Student: The target is a firefly (Lampyrinae) THAP4-like heme-binding beta-barrel domain-containing protein: MAELTAKQILEPLEWLIGKWKSITAKGHYPTIPSFNYREEMEFQFNSFQPILNYSAKTWNALDGKPMHYERGFLRINPATCNAAFMVSHNRGLVSLEVGTVGSNRLQLSSVCVASMPFVKQPNAVGISRSYVLCPETEKLKVVVCLATTNTPLTEHLNVEYQRDPTELSDKKCV

The starting nanobody, numbered sequentially along its chain, is: QVQLQESGGGLVQAGGSLRLSCAASGSISRGSKVGWYRQAPGKQREFVAISVGLLTKYAGSVKGRFTISRDNAKNTVYLQMNSLEPEDTAVYYCNVNKFSTDYWGQGTQVTVSA

A model of the two together, with the target as the first chain:
Amino acid sequence: MAELTAKQILEPLEWLIGKWKSITAKGHYPTIPSFNYREEMEFQFNSFQPILNYSAKTWNALDGKPMHYERGFLRINPATCNAAFMVSHNRGLVSLEVGTVGSNRLQLSSVCVASMPFVKQPNAVGISRSYVLCPETEKLKVVVCLATTNTPLTEHLNVEYQRDPTELSDKKCV
Amino acid sequence: QVQLQESGGGLVQAGGSLRLSCAASGSISRGSKVGWYRQAPGKQREFVAISVGLLTKYAGSVKGRFTISRDNAKNTVYLQMNSLEPEDTAVYYCNVNKFSTDYWGQGTQVTVSA
Repeated sequence: MAELTAKQILEPLEWLIGKWKSITAKGHYPTIPSFNYREEMEFQFNSFQPILNYSAKTWNALDGKPMHYERGFLRINPATCNAAFMVSHNRGLVSLEVGTVGSNRLQLSSVCVASMPFVKQPNAVGISRSYVLCPETEKLKVVVCLATTNTPLTEHLNVEYQRDPTELSDKKCV
Repeated sequence: QVQLQESGGGLVQAGGSLRLSCAASGSISRGSKVGWYRQAPGKQREFVAISVGLLTKYAGSVKGRFTISRDNAKNTVYLQMNSLEPEDTAVYYCNVNKFSTDYWGQGTQVTVSA
């Protein structure tokens, strides 16, 4: 069997590649007041590696001030469609997550979560993520669930994205 | 690798319509950016239309007259050109960007006579 290229390995994730801009982004959790935010998210192909670069930035919806920043790497075993995702969060959380890729969907659950020292309690101990692209509307729905030392795995973030219109940059002469 | 072949060009009188097709040898996914560009004699290649997902963008000179669409099951991109003007005369090129790689067709000639 021939060796797969990075593109062939990542093909099951192609629907996720690009820049995404939130339409709605809501946070809630049993221990905090609900809030609204704005998010820009990107999954970027690195042309020589079978890994997607991940980033996400958020701003408070009310005052527009920056809130959170995540960076990570997403990979896939194309034979099984099992996925692995490593993420670091600027509030001092890191996670290793595993799951599966299906048609227009990605589901992930943490296998390891760690906190930097000096972070605010309670510490995160689990995370899950669900990405579902609606083929009819081309909108991406993401639900993030969080567990802490005080709270079982519970929905935390609920986001709907559209593709970022900046993806429509034209090309100059080749 | 994706190979692209345009068709549907030709000679048409001003005010007429043409539909260009671009057949791809590989799959076009929802994340692929597709587009049409054109080059008139002695001019630089210029943007006509691009699309990713349901988002579209058109050059000002063609907005309202041209429509980009795609049929991902057939691996085909279309450009419907209505109300053609002599200034639309050009070679039209199909473009697909997949995994940050641009693929281009060989082009199809569109000539609009007065």

Tutor: Every structure and binding outcome here is a model's prediction, not an experimental measurement.

Student: The first step changes the binder with G31→A, V52→L, L54→T and S100→G. What happens?

Tutor: Predicted affinity rises, making this the best design so far. In CDR1, A31 adds a methyl group against the target's E14, which glycine only grazed. In CDR2, L52 keeps contact with target R163 and also reaches E167, while T54 lies against T137 and E138 as leucine did. G100 gives up a faint contact, and binder S27 and S32 lose hydrogen bonds. Added packing may outweigh those losses, but no single change can be credited.

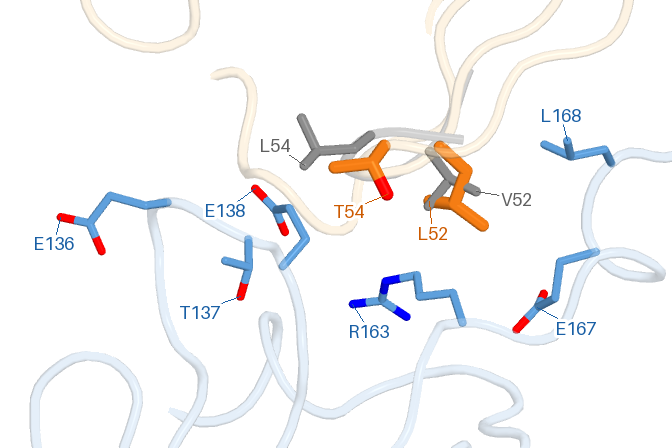
V52→L and L54→T near target T137, E138, R163 and E167, with old side chains gray, new ones orange and target residues blue. Each close-up shows one of several predicted models, with close polar atoms joined by dashes; the text counts only contacts that most of the models share.

Student: What about R30→K with L52→V?

Tutor: The design is predicted to bind more weakly. Binder R30 forms a salt bridge with target E138 and a hydrogen bond to the backbone of P135. Lysine keeps the charge but makes neither, resting on E14 instead. V52 trades target R163 and E167 for L168.

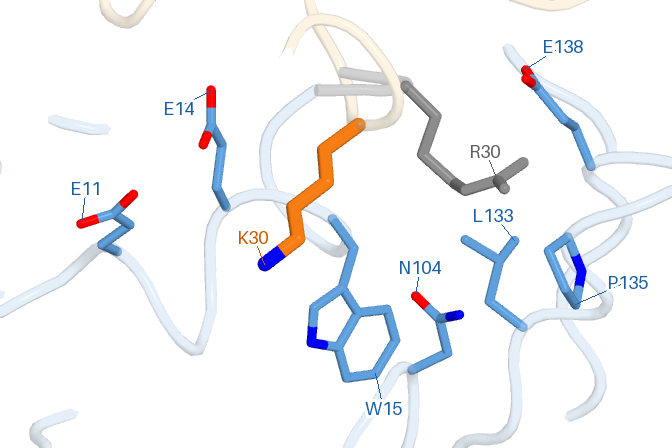
R30→K near target E14, P135 and E138.

Student: And S29→Y, S51→G, L52→I and F99→Y?

Tutor: Predicted affinity falls sharply, and the model cannot place the binder reliably, so explanations are tentative. Binder S29 had a hydrogen bond to target E14, and F99, in CDR3, lay against K7, L10, E14, I17 and F45. Tyrosine might crowd the first site or push a hydroxyl into the partly hydrophobic second.

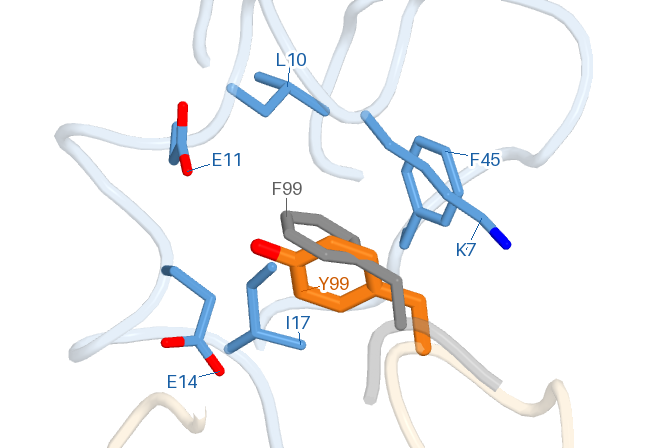
F99→Y near target K7, L10, E14, I17 and F45.

Student: Suppose L52→V is paired with R30→S.

Tutor: This one is predicted to bind more tightly, and both changes are kept. S30 hydrogen-bonds to target E138, V52 meets L168, and binder I50 picks up target S169. Only residue 30 differs from the second step, so serine is favored over lysine there, perhaps because its short hydroxyl is well placed for E138.

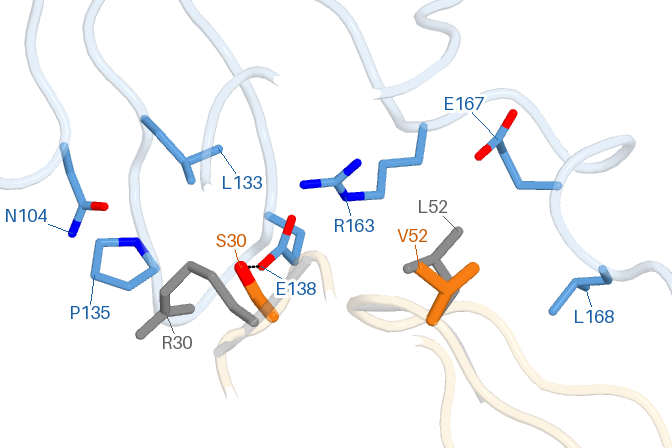
R30→S and L52→V near target P135, E138, R163 and L168.

Student: Building on that, what do T54→N and F99→M do?

Tutor: They raise predicted affinity and give a new best design so far. N54 stays against target E138, and its amide adds a hydrogen bond to the backbone of T137. M99 touches the same five target residues as phenylalanine. The new bond or methionine's flexible fit could each contribute.

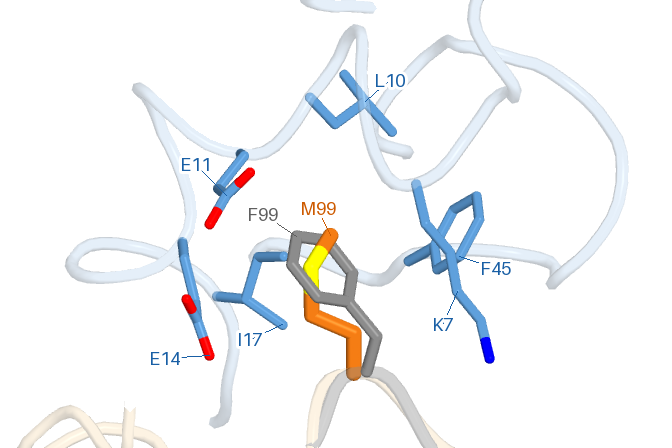
F99→M near target K7, L10, E14, I17 and F45.

Student: How about S30→A, S32→G, I50→F and L55→I?

Tutor: Binding is predicted to be much weaker, with no dependable structure. Alanine cannot make serine's bond to target E138. Binder I50 and L55 both sat against target L168, where a ring or a differently branched chain might fit poorly.

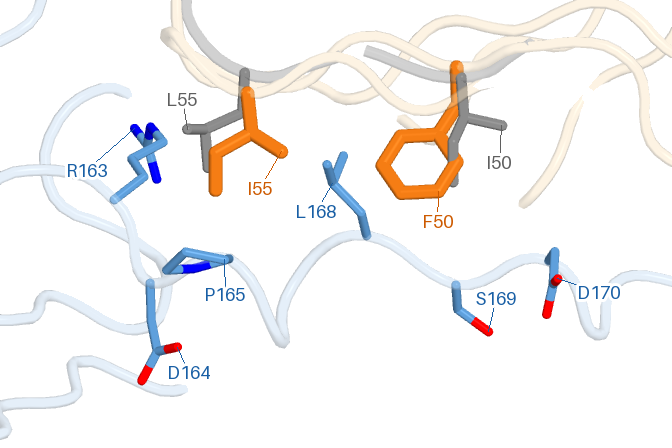
L55→I and I50→F, overlaid on the earlier design's pose, near target R163, L168 and S169.

Student: Next come K33→S and N97→H.

Tutor: Predicted affinity drops steeply, and the binder's position is uncertain. Its K33 had a hydrogen bond to the backbone of target E167, probably beyond serine's reach. N97 had no consistent target contact, though histidine could disturb CDR3 itself.

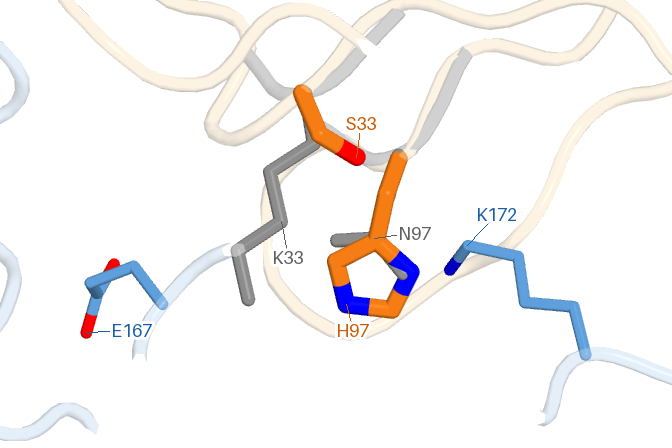
K33→S and N97→H, overlaid on the earlier design's pose, near target E167 and K172.

Student: What follows from S30→T and D102→V?

Tutor: A fall in predicted affinity. T30 touches target E138 without hydrogen-bonding to it, so a hydroxyl alone seems insufficient. Neither residue at binder position 102 steadily contacts the target. Some contacts appear elsewhere, but binder F47 loses target D170 and I50 loses S169.

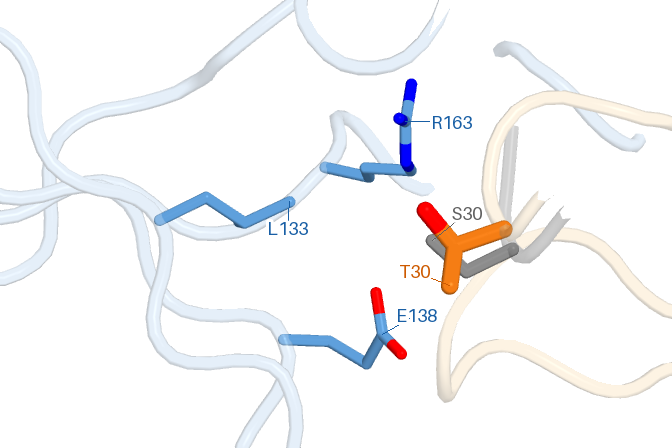
S30→T near target L133, E138 and R163.

Student: Now take S29→R, A31→L, L55→G and M99→F.

Tutor: The variant is predicted to bind far more weakly, and its pose is unreliable. Two small binder residues beside target E14 become bulky, while glycine removes the side chain that covered target R163 and L168. Phenylalanine at 99 was accommodated earlier, making it a less likely cause.

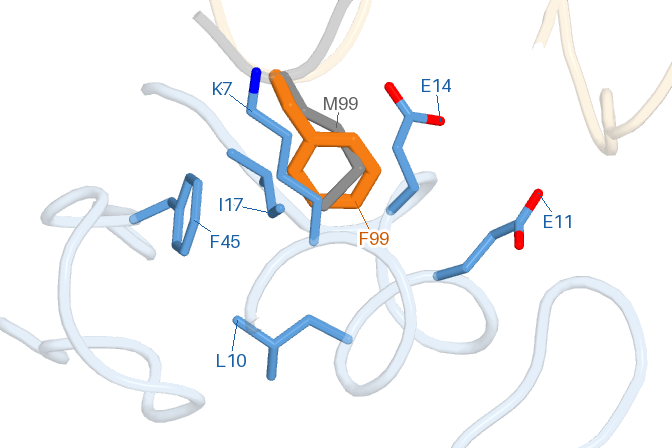
M99→F near target K7, L10, E14, I17 and F45.

Student: Where do I50→Y and K98→Y lead?

Tutor: To much lower predicted affinity, again without a trustworthy placement. Tyrosine cannot reproduce the salt bridge from binder K98 to target E14, and the ring at 50 may be too large beside target L168 and S169.

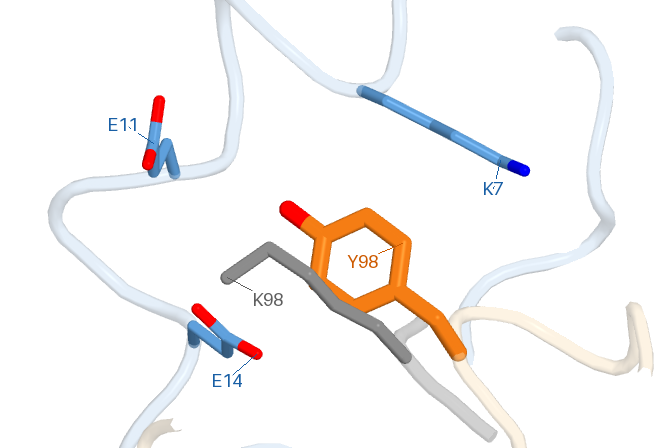
K98→Y, overlaid on the earlier design's pose, near target K7, E11 and E14.

Student: And S30→V with I50→V?

Tutor: Predicted affinity falls a long way. V30 leans on target E138 but has no hydroxyl to offer it. V50, one carbon shorter than isoleucine, keeps target L168 and loses S169. Both losses plausibly matter, and a new contact between binder W104 and target K172 does not make up for them.

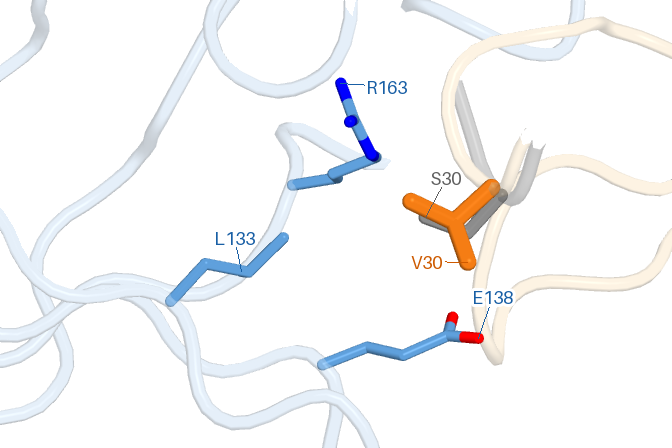
S30→V near target L133, E138 and R163.

Student: What of A31→G, I50→P, S51→F and T101→V?

Tutor: Together they are predicted to weaken binding greatly. G31 only brushes target E14, P50 leaves L168 and S169 for K171, and F51 hardly reaches L168 despite its size. V101 still touches target K7 but lacks threonine's hydrogen bond. Binder S30 also swaps its bond to E138 for a backbone bond with R163, suggesting a shifted fit.

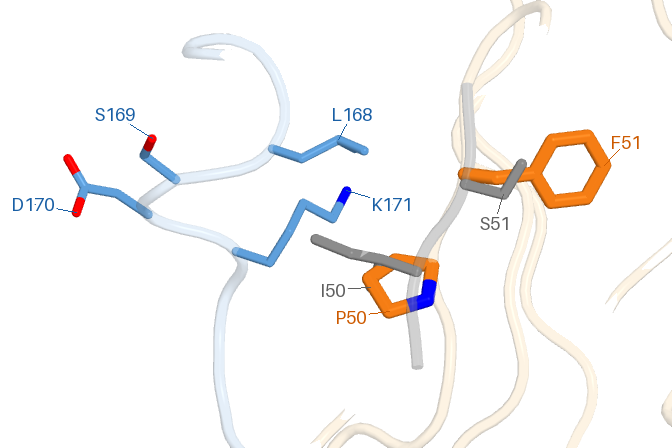
I50→P and S51→F near target L168, S169, D170 and K171.

Student: How do A31→M and T56→V fare?

Tutor: Predicted binding is far weaker. M31 reaches target W15, L133 and R163 but gives up alanine's contact with E14. Binder residue 56 only skims L168 either way. The contacts don't readily explain so large a drop, though methionine may be too big here.

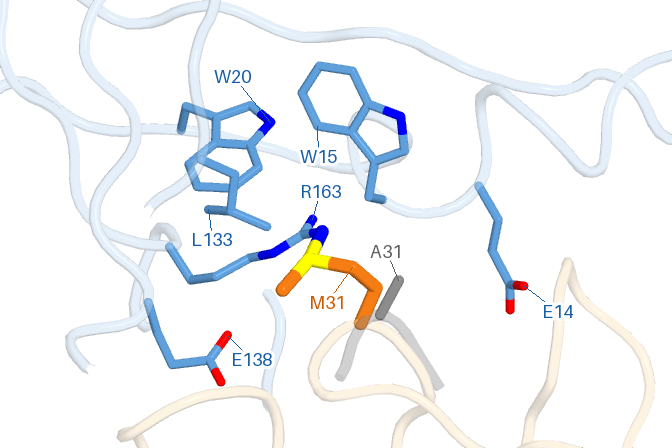
A31→M near target E14, W15, L133 and R163.

Student: Consider S51→D, N95→L, K98→G and D102→E.

Tutor: Predicted affinity plunges, and no convincing pose emerges. Glycine removes the binder's salt bridge to target E14, and D51 adds negative charge near an acidic stretch of the target. Binder N95 and D102 had no stable target contacts, so their part is unclear.

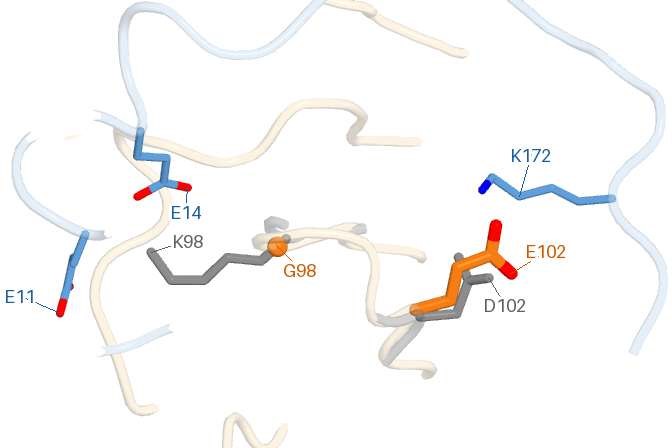
D102→E and K98→G, overlaid on the earlier design's pose, near target E11, E14 and K172.

Student: What about S29→G and D102→N?

Tutor: The pair lowers predicted affinity. G29 loses serine's hydrogen bond to target E14, a plausible cause. N102 makes no lasting contact, yet binder F47 and I50 lose target D170 and S169, as they did alongside D102→V. An indirect role for the aspartate is therefore possible.

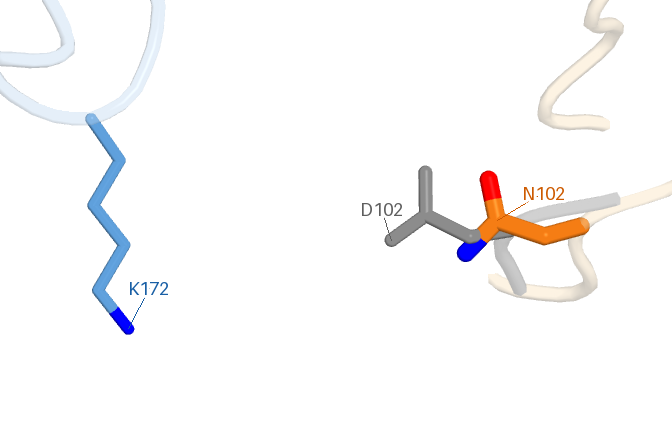
D102→N near target K172.

Student: And N54→K with M99→F?

Tutor: That design is predicted to bind more weakly. K54 trades the hydrogen bond to target T137 for a backbone bond with E138, forming no salt bridge. F99 keeps methionine's contacts and adds target E11. Meanwhile, binder S30 loses its bond to E138 and K98 its salt bridge to E14, which may outweigh the extra packing.

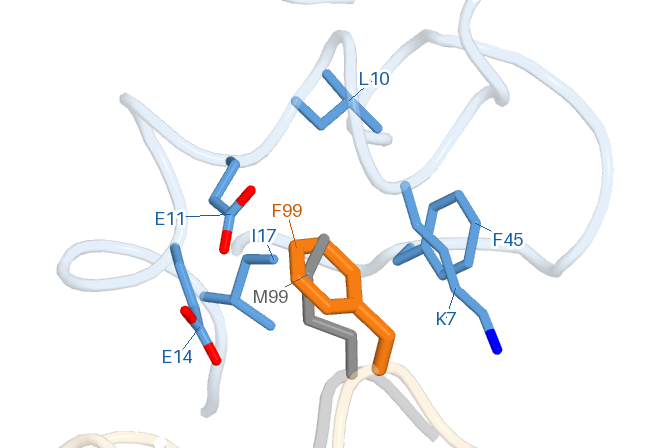
M99→F near target K7, L10, E11, E14, I17 and F45.

Student: Which design is best overall?

Tutor: The one from the fifth step, carrying R30→S, G31→A, L54→N, F99→M and S100→G, with V52 restored. It is predicted to bind far more tightly than the start, with moderate confidence in the interface.

Its sequence is: QVQLQESGGGLVQAGGSLRLSCAASGSISSASKVGWYRQAPGKQREFVAISVGNLTKYAGSVKGRFTISRDNAKNTVYLQMNSLEPEDTAVYYCNVNKMGTDYWGQGTQVTVSA

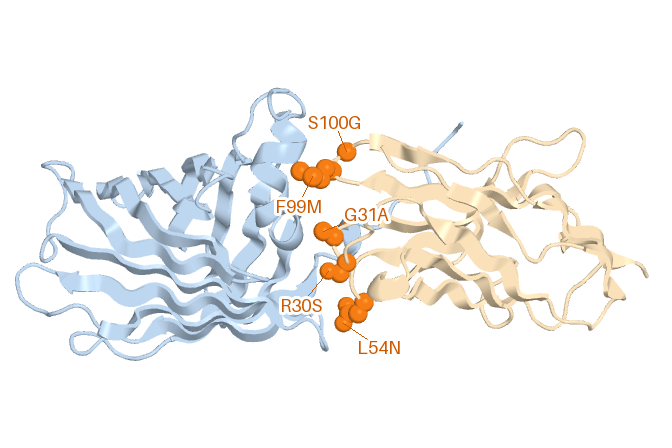
The final complex, with the target pale blue, the binder pale orange and side chains that differ from the start as orange spheres.

Student: So what does this target want from a binder?

Tutor: Around the target's helical E14, the predictions favor a small hydrogen-bonding serine at binder position 29, a compact alanine at 31 and a positive lysine at 98. Beside them, hydrophobic M99 covers target L10, I17 and F45, and T101 hydrogen-bonds to K7.

At the target's T137 and E138, they favor short polar side chains, the binder's S30 and N54. Around target R163 and L168, they favor aliphatic packing from I50, V52 and L55, with K33 reaching the backbone of E167.

They weigh against bulk at binder positions 29 and 31, replacing I50, removing the charge at 98, and threonine or valine at 30. Since changes always come in groups, these preferences are inferences, but extra contacts do not seem to repay the loss of well-placed polar bonds to target E14 and E138.